# A nanobody against a Planctomycetaceae DUF721 protein

The target was a DUF721 domain-containing protein from Planctomycetaceae, and the sequence used may represent just one domain of it.

Target sequence: MDDLSAGRPLRVSSVMRQLVRTRGIAEESAQAHLDQMWKKTAGERVAKVSWVRKLREGVLEIAVRNGGILEELTCYLKHDLLTELQQNYPDQKISSLKFVRVNQG

Starting nanobody: EVQLVESGGGLVQAGGSLRLSCAASGRTDSIKTMGWFRQAPGKERTFVARIKWSTGKTYYADSVKGRFTISRDNAKNTVYLQMNSLKPEDTAIYYCAANVRRPSPSLELYWGQGTQVTVSS

Predicted starting complex, target first:
Amino acid sequence: MDDLSAGRPLRVSSVMRQLVRTRGIAEESAQAHLDQMWKKTAGERVAKVSWVRKLREGVLEIAVRNGGILEELTCYLKHDLLTELQQNYPDQKISSLKFVRVNQG
Amino acid sequence: EVQLVESGGGLVQAGGSLRLSCAASGRTDSIKTMGWFRQAPGKERTFVARIKWSTGKTYYADSVKGRFTISRDNAKNTVYLQMNSLKPEDTAIYYCAANVRRPSPSLELYWGQGTQVTVSS
Repeated sequence: MDDLSAGRPLRVSSVMRQLVRTRGIAEESAQAHLDQMWKKTAGERVAKVSWVRKLREGVLEIAVRNGGILEELTCYLKHDLLTELQQNYPDQKISSLKFVRVNQG
Repeated sequence: EVQLVESGGGLVQAGGSLRLSCAASGRTDSIKTMGWFRQAPGKERTFVARIKWSTGKTYYADSVKGRFTISRDNAKNTVYLQMNSLKPEDTAIYYCAANVRRPSPSLELYWGQGTQVTVSS
């Protein structure tokens, strides 16, 4: 007599592994989408030295590895970039930009 | 696309004044912000001032507040930087910048070729 309990644990484990893979794929796809959004908005020159870290509670956090580009973003581009992001990607519900200096070069 | 031509640089004594101009030409209908950066010898380019094109609202670096005034002439697509009470540390190449809305990328920063300002002690 086949044990449905034995088949169930194996089936549950397989479903759990597939859910984890699907969630991981969804997170990578969301990250790729955010990075593409950033690149299309700010351009290749900026995107070469910057990337989206996260979007949480409306705060889009961008890591930046170039001091000159950080200066441009912080002092000059921020308001215009935020306006363009909100206008072109309203579904992302972005309320503010945050730039973080990183030294990875 | 957009071309920026600076003028008004030169040699001036400390305490003196100088007025920079930057005329934008080409596809200027999508300019969002114009302003100035400067680069002193051996240093990184740093922000000086900007003016938001739609509202005329101005922003300044702390080091120039009270001494420099940015203004615009929308009819001429021109931005000005009035620099008063100049100090030797204001010596730099001054670059005009324009942030322009485009189809791709959505915003693109254009630069002029720069104009030299030298403040003698």

The site was largely helical. One stretch of the target ran from Glu71 to Glu84, with Cys75, Tyr76, Leu77 and Leu81 set among acidic residues such as Glu72 and Asp80. Another ran from Lys40 through the loop residue Gly43 to Arg45. Numbering is sequential along each chain and follows no antibody scheme.

All structures, and all judgments of whether binding rose, fell or held, were computed rather than measured. A script chose the substitutions, and each variant was built on and compared with the incumbent, the best design up to that point.

## The CDR loops along the helical face

The first variant changed Thr33 to Ser, Pro105 to Leu, Ser106 to Trp and Leu109 to Asp, and was predicted to bind far worse than the incumbent, which was the starting nanobody. No reliable docking emerged. In CDR3, Leu109 had rested on the target's Glu72, Tyr76 and Leu77, where aspartate would put a charge against greasy side chains and another acid. Tryptophan might also have crowded the target's Thr41, though no single substitution could be blamed.

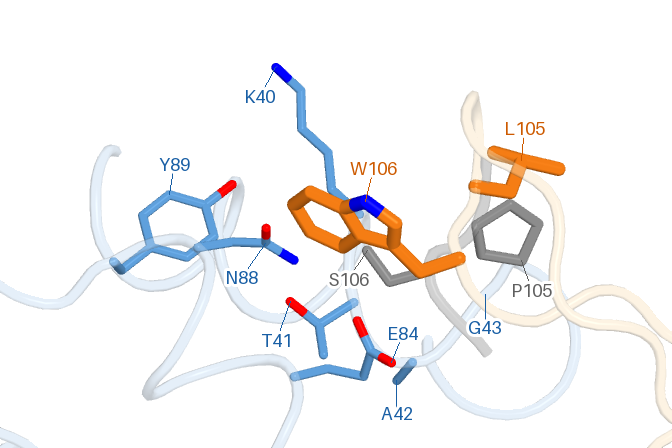
Ser106 to Trp and Pro105 to Leu near the target's Lys40, Thr41, Gly43 and Glu84, with old side chains gray, new ones orange and target residues blue. Each close-up shows one of several predicted models, with close polar atoms joined by dashes; the text follows the consensus of the predictions, so the two can differ.

Once Ala98 went to Asp, Arg101 to Ile, Pro105 to Lys and Leu109 to Asn, the modelled grip was far looser, and the complex uncertain. Isoleucine could not reproduce the salt bridge from Arg101 to the target's Glu84, and asparagine offered a polar group where leucine had covered Tyr76 and Leu77. Either loss could have contributed.

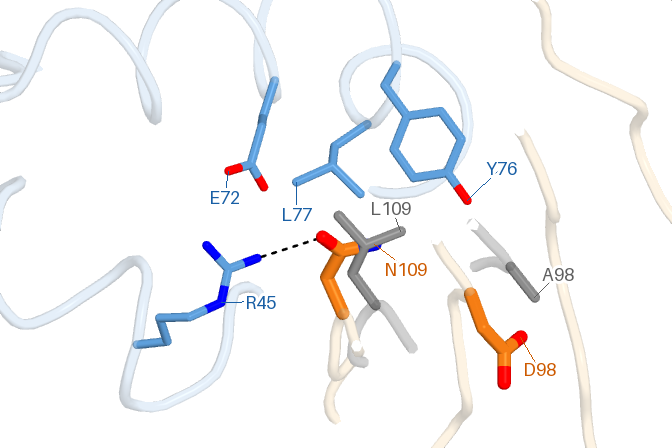
Leu109 to Asn and Ala98 to Asp, with the target's Arg45, Glu72, Tyr76 and Leu77.

Carrying Thr33 to Ile, Gly35 to Ala and Leu109 to Val, the nanobody was severely impaired in predicted binding and had no convincing placement. All three positions had touched the target's Tyr76. Isoleucine removed the CDR1 hydroxyl that had bonded to the target's Asp80, while valine shortened the reach of position 109. Their separate effects were unresolved.

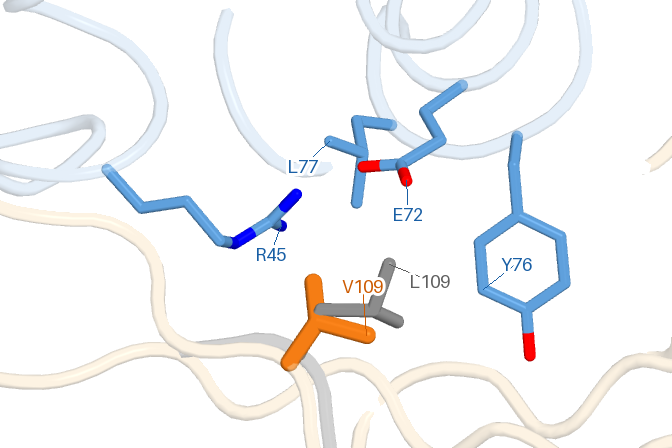
Leu109 to Val, laid onto the incumbent's pose beside the target's Glu72, Tyr76 and Leu77.

The variant with Thr33 to Tyr, Gly35 to Ser, Asn99 to Val and Arg101 to Tyr was computed to be far inferior. Its orientation on the target was undetermined. Thr33 and Asn99 had both hydrogen-bonded to the target's Asp80, and Arg101 had paired with Glu84, so both acids probably lost well-placed partners at once.

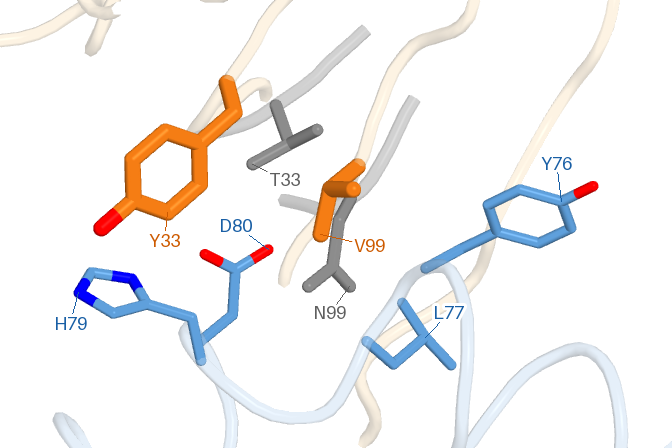
Thr33 to Tyr and Asn99 to Val, with the target's Tyr76, Leu77, His79 and Asp80.

Changing Gly35 to Phe, Arg50 to Trp and Ala97 to Tyr left a binder expected to be far weaker, with no dependable model of the complex. All three original residues had contacted the target's Tyr76, and two were very small. The aromatic replacements plausibly filled the space that the tyrosine needed.

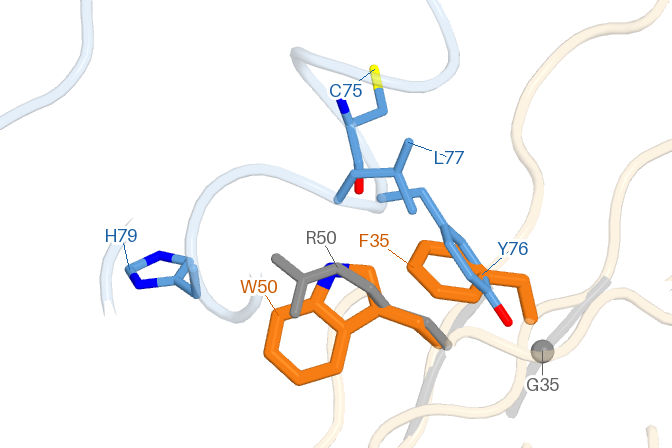
Arg50 to Trp and Gly35 to Phe, laid onto the incumbent's pose around the target's Cys75, Tyr76 and His79.

Following Arg101 to Trp, Ser106 to Glu, Leu107 to His and Leu109 to Ile, the target was predicted to be bound far less well. The docking could not be trusted. Leu107 had lain against the target's Asp80, Leu81 and Glu84, and histidine made that contact more polar. The variant also removed a positive partner of Glu84 and added a negative charge beside it, a likely source of repulsion.

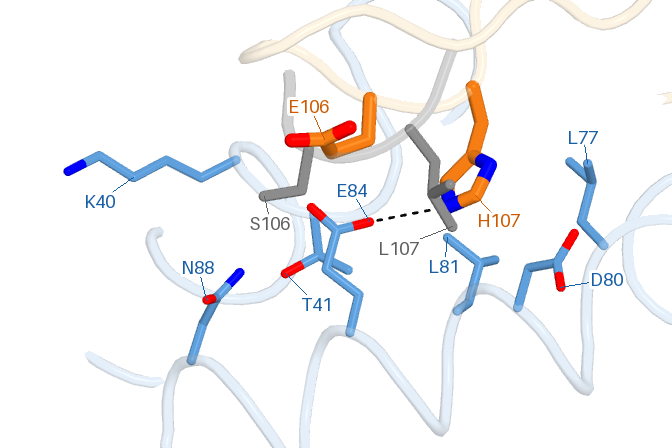
Leu107 to His and Ser106 to Glu, with the target's Thr41, Asp80, Leu81 and Glu84.

## The rim of the interface

With Lys32 changed to His in CDR1, the computed hold on the target was far looser, and no clear pose remained. Lys32 had only grazed the target's Asp80, so the contacts did not explain so large an effect. Its charge may have helped at a distance on this acidic face.

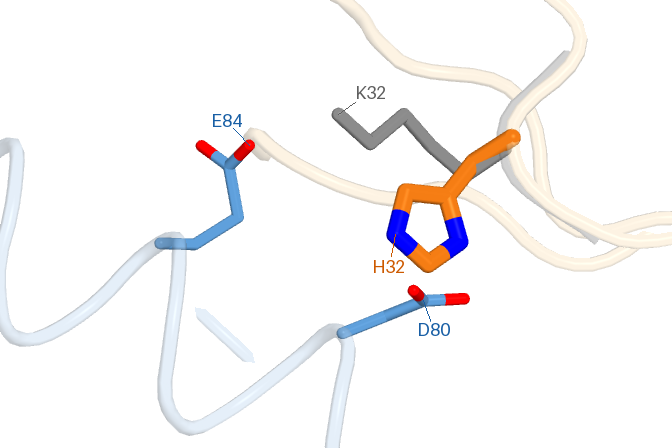
Lys32 to His, laid onto the incumbent's pose near the target's Asp80 and Glu84.

Bearing Pro105 to His alone, the nanobody was impaired in modelled binding. Proline had sat against the target's Gly43, whereas histidine merely brushed Thr41, Glu84 and Asn88. The neighboring Ser106 lost its backbone hydrogen bond to the target's Lys40, its packing on Glu84 and its bond to Asn88, although the binder's Asn99 gained packing on Asp80. Proline restricts the backbone, and here it may have held its neighbor in position.

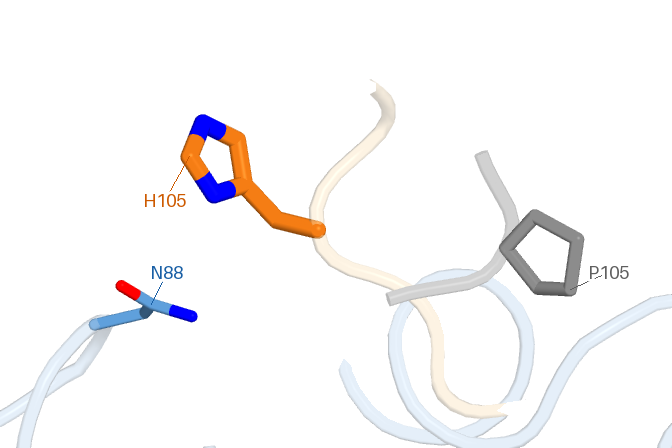
Pro105 to His near the target's Asn88, with the old binder laid onto the new pose.

The Arg50 to Asn variant was set against the incumbent, and its predicted binding was far inferior. It found no well-defined position on the target. From CDR2, the long arginine had lain against the target's Tyr76 and hydrogen-bonded to the backbone of Cys75. Asparagine can donate hydrogen bonds too, but was probably too short to do both jobs.

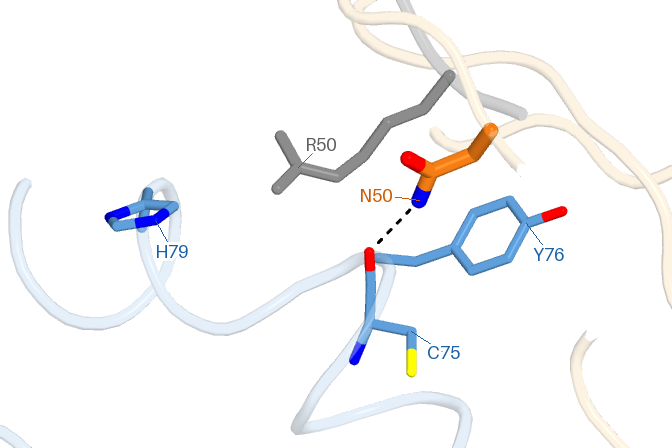
Arg50 to Asn, with the target's Cys75, Tyr76 and His79.

Ser106 to Asp gave a binder calculated to be far weaker, without a credible complex. Serine had fitted against the target's Thr41 and Glu84 while bonding to Lys40 and Asn88. A carboxylate in that spot would face Glu84 and be costly to strip of water, which could account for the result.

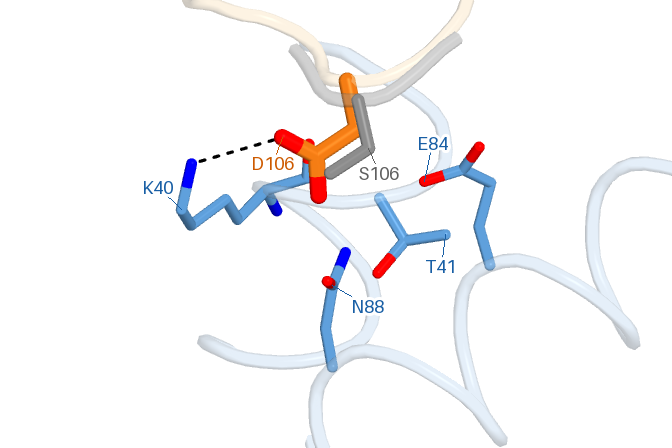
Ser106 to Asp, with the target's Lys40, Thr41, Glu84 and Asn88.

Following Lys52 to Asn, Thr58 to Ala and Arg101 to Lys, the target was predicted to be bound better, and this variant became the incumbent. Lys101 did what arginine had done, packing and forming a salt bridge with the target's Glu84 and hydrogen-bonding to Gln87. In CDR2, Asn52 gave up a salt bridge to the target's Asp80 and only skimmed His79, while position 58 had no lasting contact before or after. These contacts did not explain the gain, but the Lys52 salt bridge was evidently dispensable in this combination.

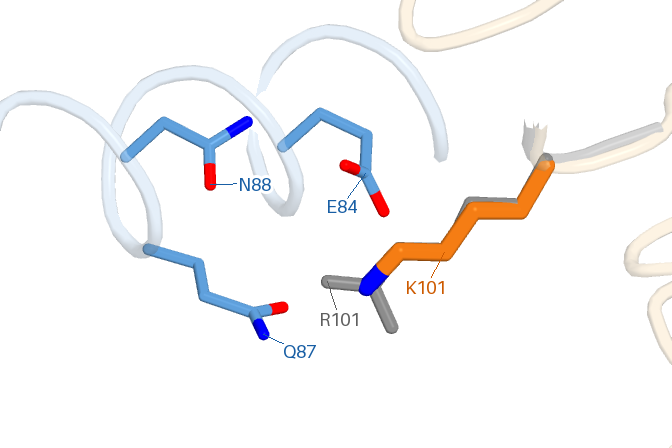
Arg101 to Lys, with the target's Glu84, Gln87 and Asn88.

## CDR3 and the surroundings of the target's Tyr76

Once Ala98 went to Ile, Pro105 to Asn and Leu109 to Ile, the modelled grip was looser than the new incumbent's. Position 98 remained marginal to the interface. Ile109 kept the target's Tyr76 but lost Glu72 and Leu77, suggesting that branching close to the backbone suited this surface less well. Asn105 left the target's Gly43, and Ser106 lost its hold on Lys40, Thr41 and Glu84. New bonds from the binder's Lys32 to Glu84 and from its Thr33 to Tyr76 apparently did not compensate.

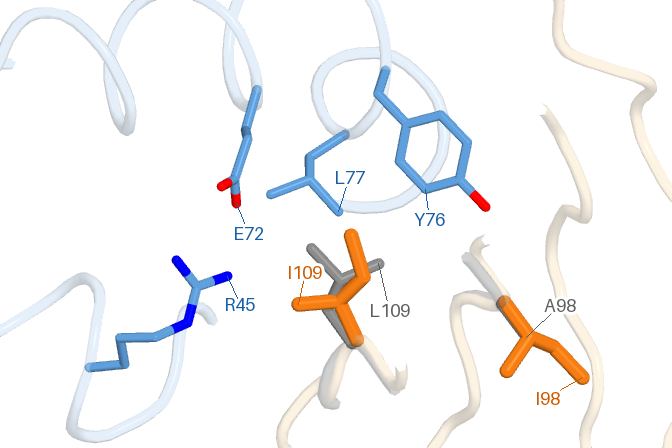
Leu109 to Ile and Ala98 to Ile, with the target's Arg45, Glu72, Tyr76 and Leu77.

Carrying Gly35 to Arg, Arg50 to Asn and Ala98 to Ile, the nanobody was badly impaired in computed binding, and could not be placed with confidence. Asn50 had already been damaging by itself. Arginine at 35 additionally put a long, charged side chain where glycine had let the target's Tyr76 approach the backbone.

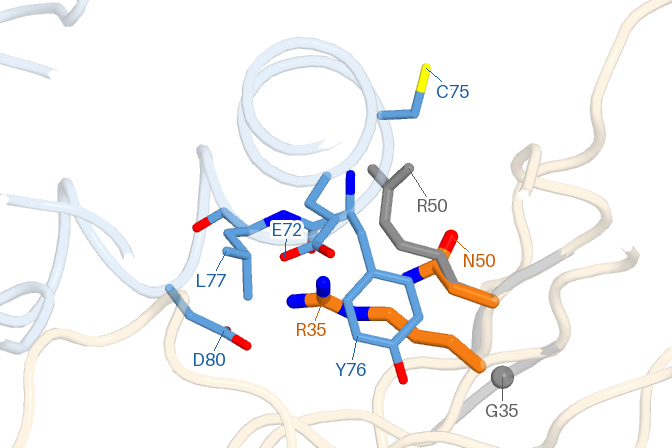
Gly35 to Arg and Arg50 to Asn, laid onto the incumbent's pose near the target's Cys75, Tyr76 and Asp80.

The variant with Asn52 to Ser, Arg102 to Lys, Ser104 to Asp and Pro105 to Gly was predicted to be inferior. Ser52 and Lys102 made no persistent contact, and Asp104 and Gly105 only lightly touched the target's Lys40. The binder's Lys32 gained a salt bridge to Glu84, but the packing on Gly43 was gone and Ser106 again let go of Lys40, Thr41 and Glu84. A loosened CDR3 tip was a plausible cause.

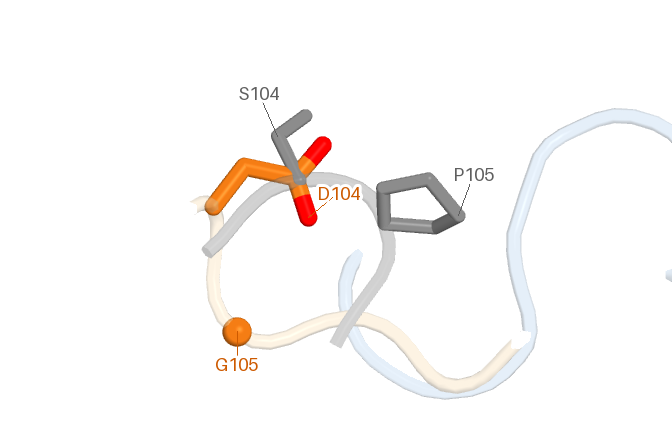
Pro105 to Gly and Ser104 to Asp, with the old binder laid onto the new pose and no target residue close enough to draw.

Gly35 to Ala, made alone, gave a binder expected to be tighter, and it was carried forward. Glycine had offered the target's Tyr76 a backbone hydrogen bond, whereas alanine packed against it. The tyrosine gained backbone bonds from the binder's Thr33 and Asn99, plus packing from Asn99. It lost packing from Thr33 and Phe47, and Leu109 came off the target's Glu72. One methyl group seemed to seat the ring more favorably. The earlier poor variant containing Ala35 therefore probably reflected its companion substitutions or its different background.

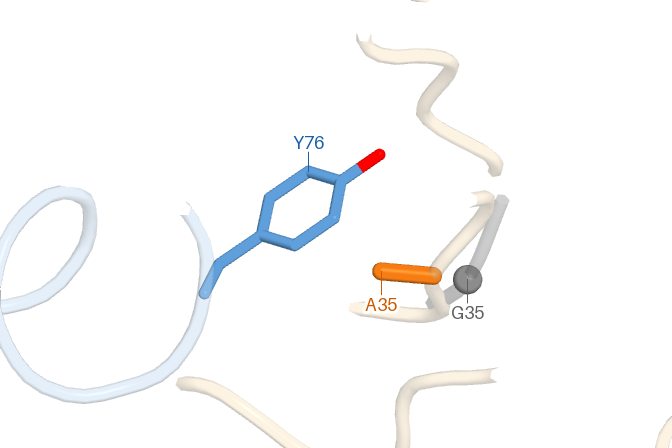
Gly35 to Ala beside the target's Tyr76.

## Between the target's two segments

Following Ser30 to Gly, Thr33 to Ser, Pro105 to Gly and Leu107 to Phe, predicted binding was better, and this variant took over as incumbent. Phe107 kept leucine's backbone bond to the target's Thr41 and its packing on Asp80, Leu81 and Glu84, and added packing on Thr41, thus spanning both segments. Ser33 retained threonine's bonds and gained packing and a further hydrogen bond with the target's Tyr76. Gly30 stayed clear of the target, and Gly105 touched it only faintly.

Elsewhere, the binder's Leu109 gained the target's Arg45 and Glu72, while Ala97 lost Tyr76 and Phe47 lost its packing on Glu71. No substitution could be credited alone, but Pro105 was clearly not required in this setting.

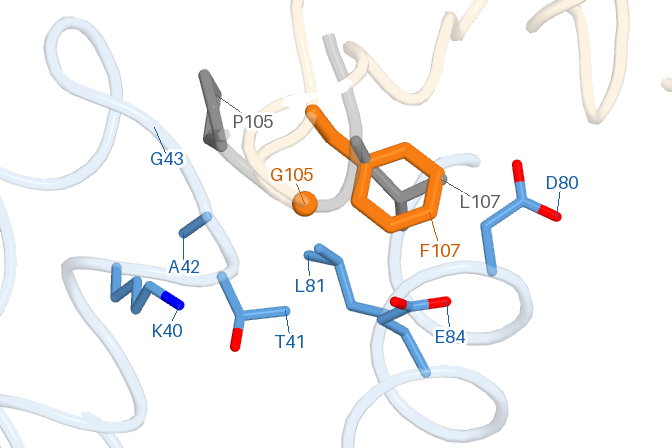
Leu107 to Phe and Pro105 to Gly, with the target's Thr41, Gly43, Asp80, Leu81 and Glu84.

Once Ser106 was changed to Asp in this background, the modelled grip was looser than the incumbent's. Serine by then only brushed the target's Lys40, Thr41 and Gly43. Aspartate hydrogen-bonded to the backbone of Glu44 and Arg45, and the nanobody shifted. Despite new contacts from the binder's Lys32, Asn99 and Lys101, Ser33 lost its bonds and packing with the target's Tyr76. The peripheral gains seem to have come at the expense of the center.

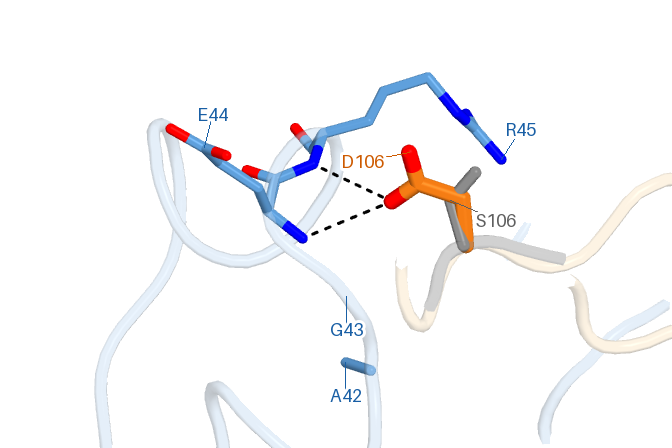
Ser106 to Asp near the target's Gly43, Glu44 and Arg45, with the old binder laid onto the new pose.

## What the site favors

The best design was the variant that introduced Phe107. Relative to the start it carried Gly30, Ser33, Ala35, Asn52, Ala58, Lys101, Gly105 and Phe107, and it was predicted to bind far better, with a confidently modelled interface.

Final nanobody: EVQLVESGGGLVQAGGSLRLSCAASGRTDGIKSMAWFRQAPGKERTFVARINWSTGKAYYADSVKGRFTISRDNAKNTVYLQMNSLKPEDTAIYYCAANVKRPSGSFELYWGQGTQVTVSS

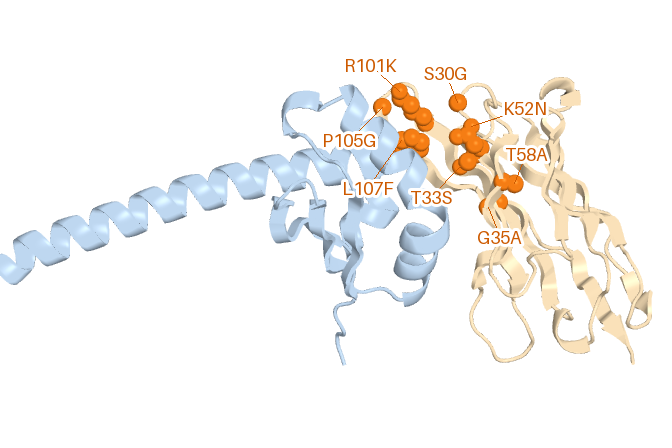
The final complex, with the target pale blue, the binder pale orange and side chains that differ from the start as orange spheres.

The predictions favored a close enclosure of the target's Tyr76. On the binder, that meant small residues at 33 and 35, a long arginine at 50 that also reached the target's Cys75 and His79, and packing from Asn99, Leu109 and the framework's Phe37 and Phe47. Alanine at 35 was the only gain traced to one substitution.

Along the acidic face, the models favored hydrogen-bond donors at binder positions 33 and 99 for the target's Asp80, a positive side chain at 101 for Glu84, and keeping Lys32 nearby. A large hydrophobic residue at 107 covered the target's Leu81 and, as phenylalanine, packed on Thr41 too.

They argued against bulky residues at 35, shortening Arg50 and placing an acid at 106. Every variant that replaced Leu109 also fared worse, though always alongside other substitutions, and the effect of replacing Pro105 appeared to depend on context. Extra bonds at the rim were not predicted to pay when they cost contact with the target's Tyr76.